Reading the interface of a minibinder against phosphopantetheine adenylyltransferase

The starting design is a three-helix, 64-residue minibinder set against bacterial phosphopantetheine adenylyltransferase.

Target sequence: MIALYPGTFDPITNGHFEIIRRASTIFQVLVVGVAISDEKKPLFEHEKRLAMVNEVLNAFSNIEVQPYDGLTIDFAKKIDARVIVRGLRSPADGQYEFELASMNKKLADDIETVFLSSGDQNAFLSSSLIRQIAQEGGDISDFVHPVVHQNLSEVYKK

Starting binder sequence: SLEDIIAEKMMKIGIKKLEEMGLDTPSGYSYLEKVVDILRERVKNGKDEDYIINLLEYIMDVLQ

Backbone model:
């Protein structure tokens, strides 16, 4: 069974890593989809985001890292994924996440959504929060892989 | 009708979101049309309009 874990990963965080690690123990193959997302003007270009994700995940034998363009649901169909994995970071979004899963089931009956909750200490780890802390000169070393730390430092150093 | 007005508003919001994400493609428009058709039925059945608009925005923000 192939599962897809999609995201922009701008950048990948230890919150993402925990979800990816747990999903890799559940599914035979986990595809980590790195959305190109150029129009969203991410901090890192997609080649850089892809390189960081590959570096973070290189030790896993059943994880495939792939870039994709277009809708996540169409990519899931293209790779024959039966499951899309989503992390739940915020209880406030749980209602909308349930609605989203119901909508996607109506639109793609053969693809299931599986939620993996973040632990309490990972619930606040979003890429945008990490970017904000790094931009303000804060220490993000406990929240990201060293390669991500290095890339963020390079962006915000003068 | 009210649901027609809200459906038109959802289409306008959805198209703008697709353009912002670079998903203004035949597949993106088709997805949006289907989502709006489903959500329109909930407005017709009395669901709160503001909730439905917020839900549309949430759905569109996570397309990719």
């Amino acid at each position: 069974m192939i599962a897809l874990y999609p995201g922009t990963f701008d950048p990948i965080t230890n919150g993402h890593f925990e979800i990816i690690r747990r999903a890799s123990t559940i599914f035979q193959v986990l595809v980590v989809g790195v959305a190109i997302s150029d129009e969203k003007k991410p901090l890192f270009e997609h080649e850089k985001r892809l390189a960081m994700v590959n570096e973070v995940l290189n030790a896993f034998s059943n994880i495939e890292v792939q870039p994709y363009d277009g809708l996540t649901i169409d990519f899931a169909k293209k790779i024959d994924a039966r499951v899309i994995v989503r992390g739940l970071r915020s209880p406030a979004d749980g209602q909308y996440e349930f609605e989203l899963a119901s909508m996607n089931k109506k639109l793609a009956d053969d693809i299931e959504t599986v939620f993996l909750s973040s632990g309490d200490q990972n619930a606040f780890l979003s890429s945008s929060l990490i970017r904000q802390i790094a931009q303000e000169g804060g220490d993000i070393s406990d929240f990201v892989h060293p390669v991500v730390h290095q890339n963020l430092s390079e962006v915000y150093k003068k | 009708s009210l649901e027609d007005i809200i459906a038109e508003k959802m289409m306008k919001i959805g198209i703008k979101k697709l353009e912002e994400m670079g998903l203004d493609t035949p597949s993106g428009y088709s997805y949006l049309e289907k989502v709006v058709d489903i959500l329109r039925e909930r407005v017709k059945n009395g669901k709160d309009e503001d909730y439905i608009i917020n839900l549309l925005e949430y759905i569109m923000d996570v397309l990719q």

The binder's second and third helices lie along a helical stretch of the target running from Asp93 to Leu107, while its tail reaches the loop around target Thr72. All structures and binding changes here are computed by a model, and none is measured. Each design edits the incumbent, meaning the best binder so far, and its edits carry forward only if it takes that place.

1. Binder Tyr58 rests against target Asp93, Tyr96 and Glu97, hydrogen bonding to Glu97. What is the predicted impact of p.Tyr58Asn? Prediction: binding strength decreases. Of those partners, the asparagine keeps only Tyr96, probably because it is too short to cover the surface that the ring spans.

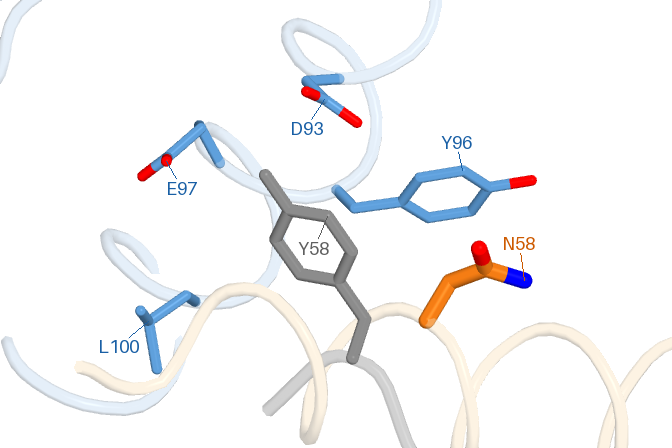
Binder edit p.Tyr58Asn, old side chain gray and new orange, with target Asp93, Tyr96, Glu97 and Leu100 in blue. These views use one predicted model apiece and draw its polar contacts as dashes; a bond that most other predictions lack is treated as absent in the text.

2. Binder Gln64 touches target Ala35 and Tyr68 and hydrogen bonds to target Ser37 and the Gly70 backbone. Would you expect p.Gln64His to be a gain or a loss? Prediction: seemingly a large loss. Histidine only grazes target Thr72, which suggests that its rigid ring cannot reach the polar partners available to a flexible amide.

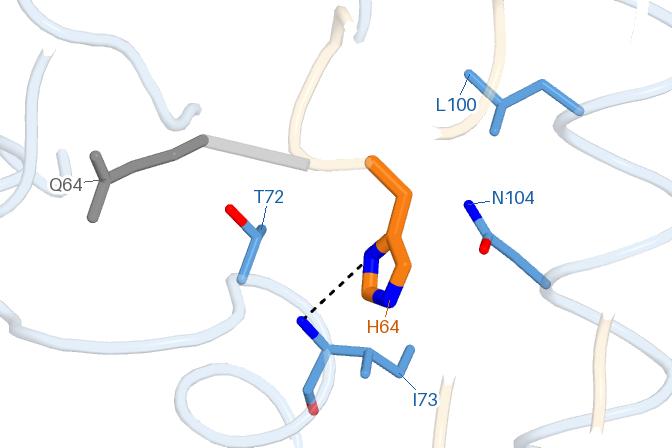
Edit p.Gln64His with target Thr72, Ile73, Leu100 and Asn104, the old binder overlaid on the new pose.

3. Binder Glu20 skims target Glu39 and Lys40, while binder Leu63 leans on target Leu71 and bonds through its backbone to target Thr72. Is predicted binding worse after p.Glu20Phe and p.Leu63Ala? Prediction: no, it is better, and both edits enter the incumbent. The phenylalanine lies against target Lys40, and the alanine keeps a backbone bond to target Thr72. Covering the lysine's hydrocarbon stem may help, but neither edit can be credited alone.

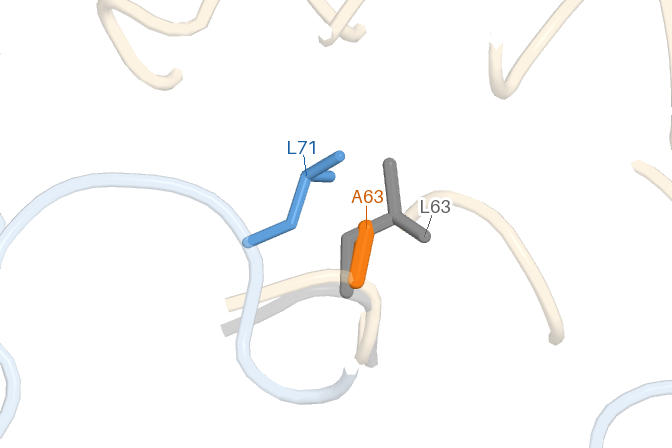
Edit p.Leu63Ala beside target Leu71.

4. Binder Gln64 still hydrogen bonds to target Ser37 and Gly70. How does p.Gln64Asn affect modelled binding? Prediction: its strength is essentially unaffected, so glutamine stays. The shorter amide bonds to target Lys40 instead, and binder Ala63 adds a backbone bond to target Thr72, plausibly offsetting the lost contacts.

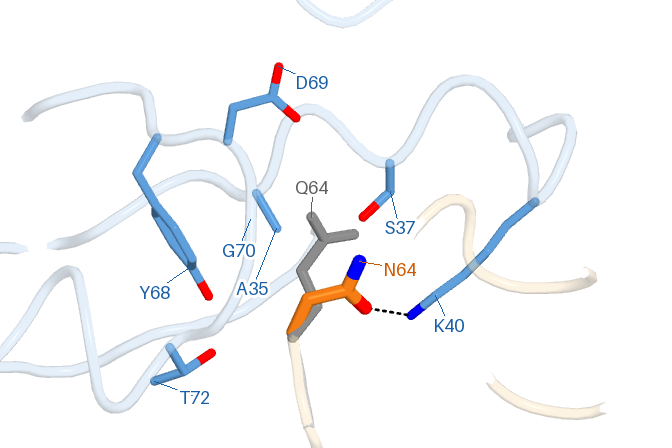
Edit p.Gln64Asn among target Ala35, Ser37, Lys40, Tyr68 and Gly70.

5. Binder Gly28, in the second helix, just brushes target Leu71. Is p.Gly28Pro a predicted gain or loss, in your view? Prediction: seemingly a heavy loss. The model cannot place this binder with confidence. Proline lacks the backbone hydrogen that a helix uses and adds bulk near the target, and either could be responsible.

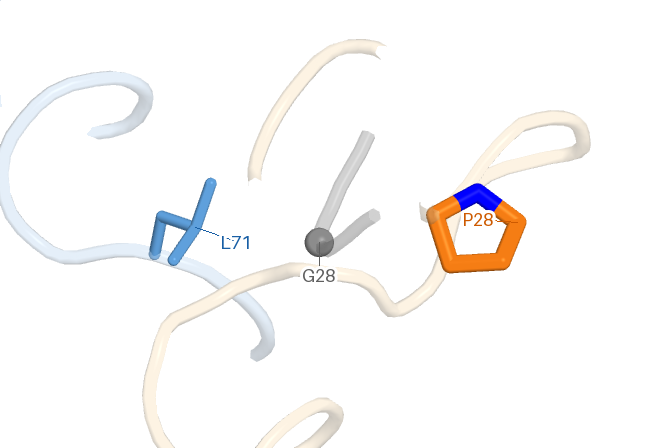
Edit p.Gly28Pro with target Leu71, overlaid on the earlier design's pose.

6. The amide of binder Gln64 links target Ser37 and Gly70. Is the binder expected to be worse than the incumbent after p.Gln64Ile? Prediction: yes, it binds far worse. Isoleucine makes only a backbone bond to target Thr72. Its side chain cannot hydrogen bond, a likely handicap where both glutamine and asparagine find polar partners.

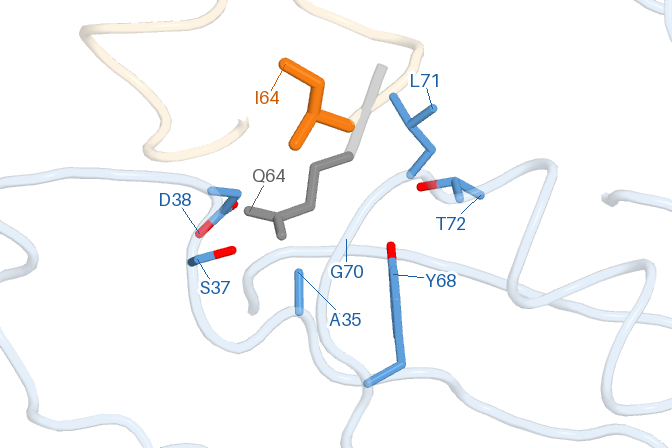
Edit p.Gln64Ile among target Ala35, Ser37, Tyr68, Gly70 and Thr72.

7. Binder Val62, at the end of the third helix, contacts target Leu100. What does p.Val62Asn do to computed binding? Prediction: binding strength increases, and this design becomes the incumbent. Asparagine keeps that contact and hydrogen bonds to target Arg86, while binder Tyr58 also settles against target Leu100. An amide seems suited to this border between charged and nonpolar surfaces.

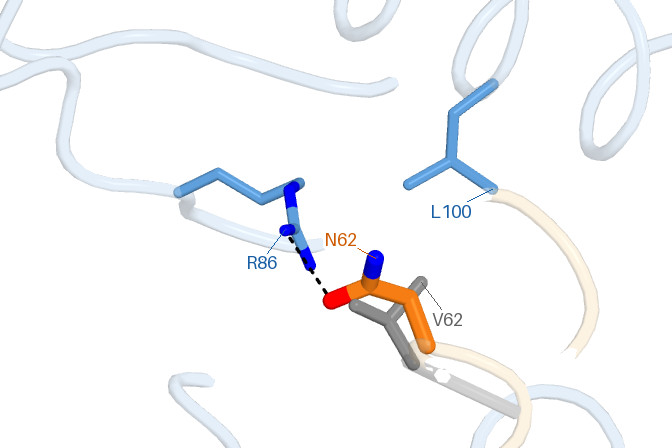
Edit p.Val62Asn with target Arg86 and Leu100.

8. Binder Gln64 now bonds through its backbone to target Tyr68 and Thr72, and through its side chain to target Ser37 and Gly70. Would you predict a gain or a loss from p.Gln64Asn in this setting? Prediction: seemingly neither, and glutamine remains. Asparagine preserves the backbone bonds and again finds target Lys40, apparently an even trade.

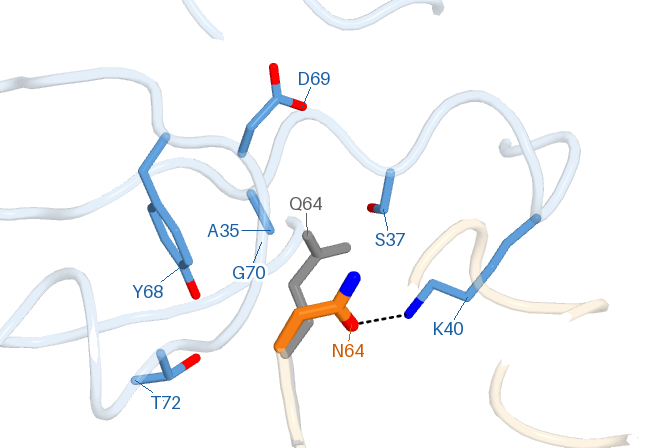
Edit p.Gln64Asn with target Ser37, Lys40, Tyr68, Gly70 and Thr72.

9. Binder Tyr58 spans target Tyr96, Glu97 and Leu100. Does p.Tyr58Gly make for a worse binder in the model? Prediction: yes, it binds much worse. No reliable arrangement of the complex emerges. Glycine removes the whole side chain and tends to loosen helices, so both packing and fold may suffer.

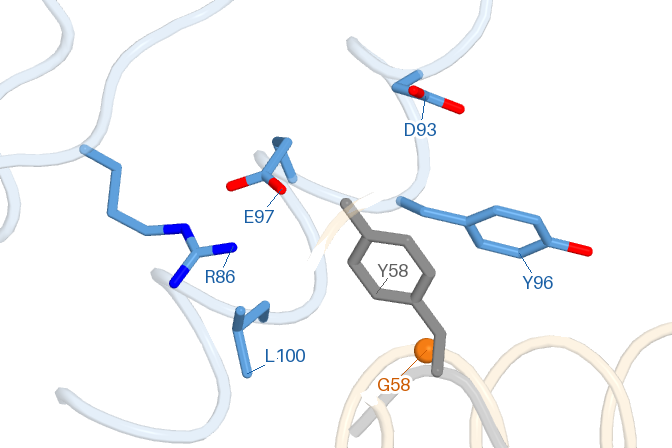
Edit p.Tyr58Gly with target Tyr96, Glu97 and Leu100, overlaid on the earlier design's pose.

10. Binder Leu55 sits against target Tyr96 and Glu99. What is the expected effect of p.Leu55Met? Prediction: binding strength decreases. Methionine reaches the same residues, but neighbouring binder Tyr51 stops packing against both. The longer, more flexible chain may disturb a snug local fit.

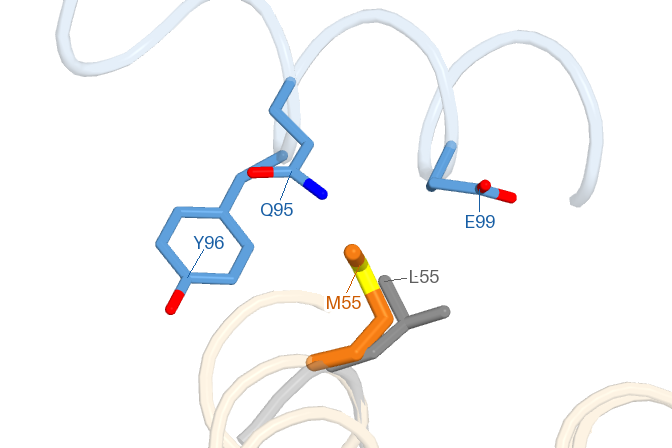
Edit p.Leu55Met near target Gln95, Tyr96 and Glu99.

11. Binder Leu23, in the loop after the first helix, rests on target Gly70. Would you call p.Leu23Gln a predicted gain or loss? Prediction: seemingly a large loss. Glutamine keeps that contact, but others rearrange: binder Ile38 and Leu39 part from target Lys106 and Met103, respectively, even as new polar contacts form. A polar group here may shift how the binder sits, though the local contact explains little.

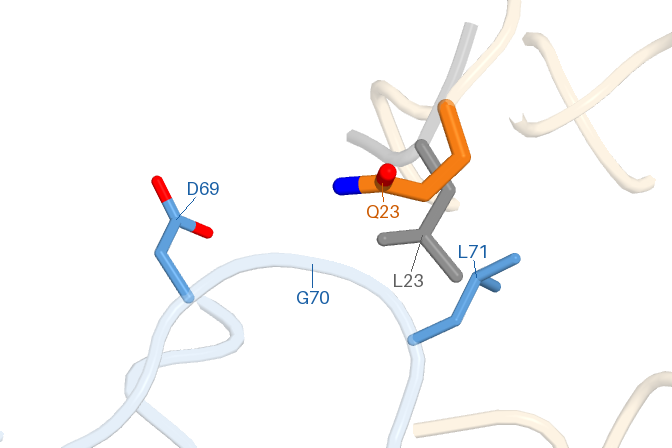
Edit p.Leu23Gln beside target Asp69, Gly70 and Leu71.

12. Binder Tyr58 combines a hydrogen bond to target Glu97 with packing against target Tyr96 and Leu100. Is modelled binding worse after p.Tyr58Met? Prediction: yes, it is worse. Methionine retains target Tyr96 and Leu100 but loses Glu97, so nonpolar bulk appears to do only part of tyrosine's job.

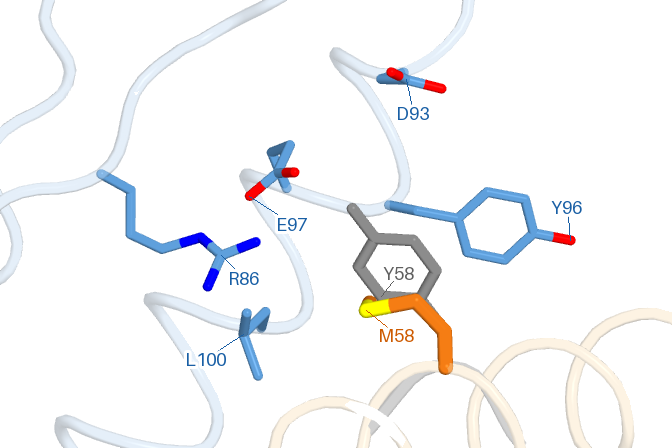
Edit p.Tyr58Met with target Tyr96, Glu97 and Leu100.

13. Binder Tyr31 covers target Leu71, Ile73 and Leu107, and binder Leu55 meets target Tyr96 and Glu99. What is the predicted impact of p.Tyr31Gly with p.Leu55His? Prediction: binding strength falls sharply. The binder's placement becomes uncertain. Disrupting hydrophobic packing on both contact helices is a plausible cause, with each edit's share unknown.

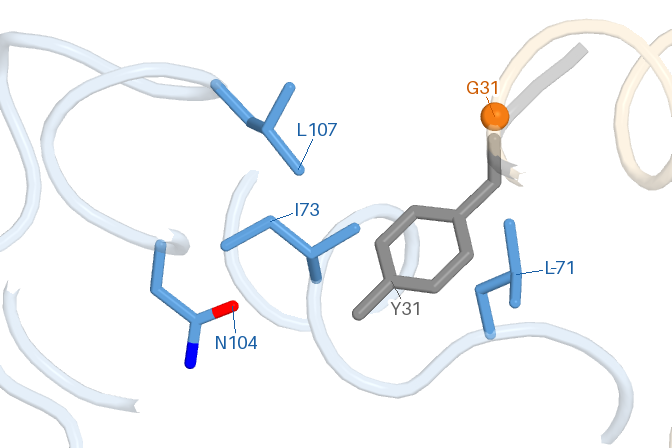
Edit p.Tyr31Gly with target Leu71, Ile73, Asn104 and Leu107, overlaid on the earlier design's pose.

14. Binder Phe20 lies on target Lys40, and binder Tyr58 on target Tyr96, Glu97 and Leu100. Do you expect a gain or a loss from p.Phe20Ile with p.Tyr58Asp? Prediction: seemingly a severe loss. The model finds no trustworthy way to seat the binder. Aspartate would put negative charge near target Asp93 and Glu97, which may repel it, although the isoleucine could also contribute.

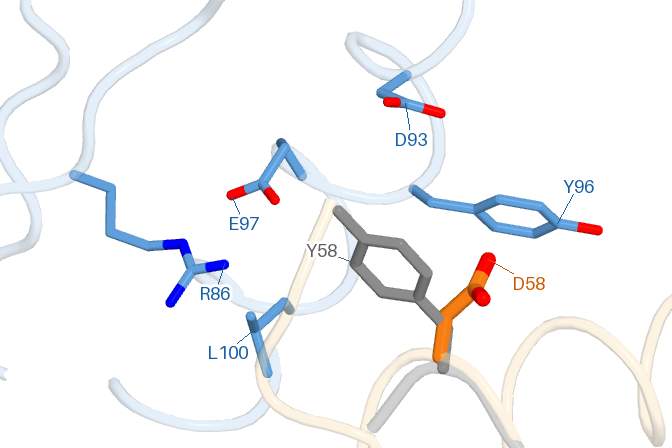
Edit p.Tyr58Asp with target Asp93, Tyr96 and Glu97, overlaid on the earlier design's pose.

15. The ring of binder Phe20 contacts target Lys40. Is predicted binding worse than the incumbent's after p.Phe20Tyr? Prediction: no, it is about the same, and phenylalanine stays. Tyrosine rests on the same lysine, suggesting that the added hydroxyl matters little.

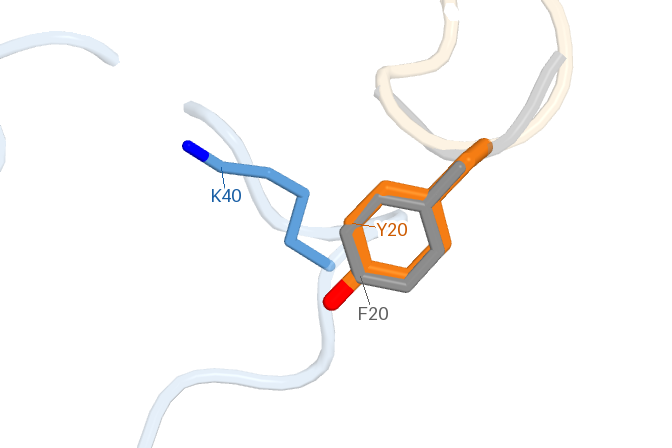
Edit p.Phe20Tyr beside target Lys40.

16. Binder Tyr31 touches target Leu71, Ile73 and Leu107, sharing the last with binder Lys34. How do p.Tyr31Ile and p.Lys34Phe affect computed binding? Prediction: its strength decreases greatly. The phenylalanine reaches target Met103, Lys106 and Leu107, while the isoleucine misses target Ile73. Losing tyrosine's reach may outweigh the added packing, or the new ring may itself fit poorly.

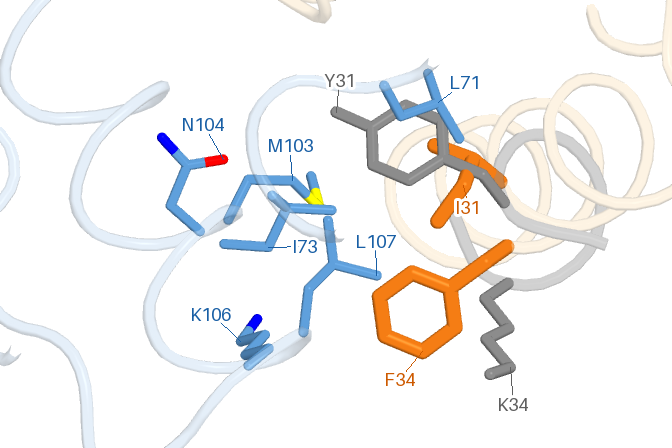
Edits p.Tyr31Ile and p.Lys34Phe with target Leu71, Ile73, Met103, Lys106 and Leu107.

17. Binder Gly22, in a loop, lightly touches target Glu39, and binder Val35 meets target Met103. Are p.Gly22Leu and p.Val35Ile together a predicted gain or loss? Prediction: seemingly a large loss. The isoleucine keeps its partner, but the leucine finds no lasting one, and binder Phe20 and Leu23 lose their target packing. The loop may need glycine's backbone freedom, though crowding by isoleucine cannot be excluded.

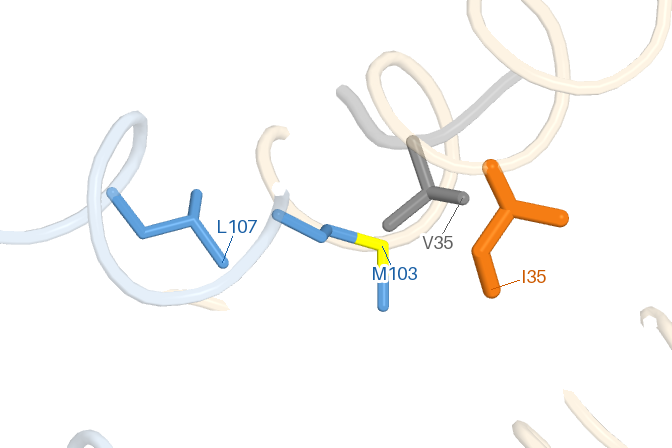
Edit p.Val35Ile near target Met103 and Leu107.

18. Binder Gly28 grazes target Leu71, while binder Asn62 bonds to target Arg86 and touches target Leu100. Is the binder expected to be worse after p.Gly28Ser and p.Asn62Ile? Prediction: yes, it binds far worse. Serine still scarcely meets the target, and isoleucine packs against both of asparagine's partners without the hydrogen bond. That missing bond and added bulk at either position are possible causes.

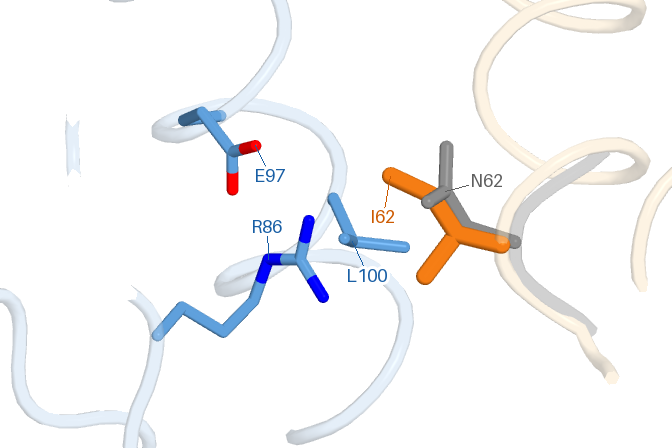
Edit p.Asn62Ile with target Arg86, Glu97 and Leu100.

19. Binder Lys47, in the loop before the third helix, has no stable contact with the target. What is the predicted impact of p.Lys47Glu? Prediction: binding strength increases, and this design becomes the incumbent. Glutamate makes no stable contact either, and binder Tyr51 loses its packing against target Glu99, so the contacts do not explain the gain.

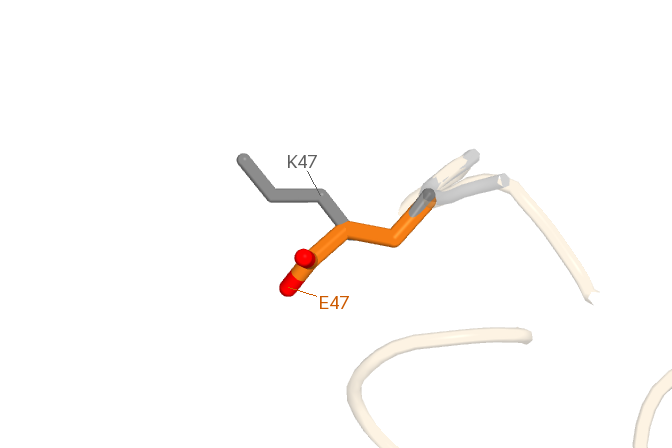
Edit p.Lys47Glu, with no target residue near enough to draw.

The best design overall is design 19, carrying p.Glu20Phe, p.Lys47Glu, p.Val62Asn and p.Leu63Ala. Its predicted binding is far better than the starting design's, and its interface is modelled with confidence.

Final binder sequence: SLEDIIAEKMMKIGIKKLEFMGLDTPSGYSYLEKVVDILRERVKNGEDEDYIINLLEYIMDNAQ

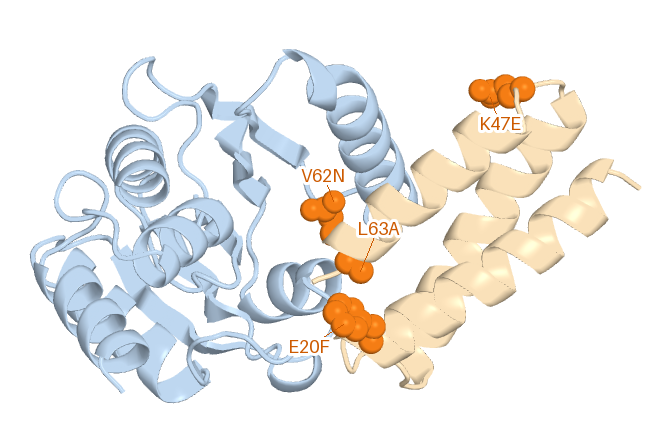
The whole final complex, target pale blue and binder pale orange, with side chains that differ from the start as orange spheres.

Against this target, the predictions favor a hydrophobic core edged by well-placed polar groups. Binder Tyr31 covers target Leu71, Ile73 and Leu107, while binder Val35, Ile38, Leu39 and Ile59 gather around target Met103. On the binder's third helix, position 58 favors tyrosine, which offers both broad packing and a hydrogen bond, and position 55 favors leucine over methionine. At the edges, binder position 62 favors asparagine facing target Arg86, and binder position 64 an amide, either glutamine or asparagine. Binder Arg42 and Tyr51 supply polar contacts to target Glu99, though neither is varied. Phenylalanine and tyrosine serve about equally at binder position 20, and glutamate is preferred to lysine at 47 for unclear reasons.

The predictions argue against shrinking binder Tyr58, and against histidine or isoleucine at 64, glutamine at 23 and proline at 28. They also suggest keeping binder Tyr31 and Gly22, with less certainty, because those positions change only alongside other edits.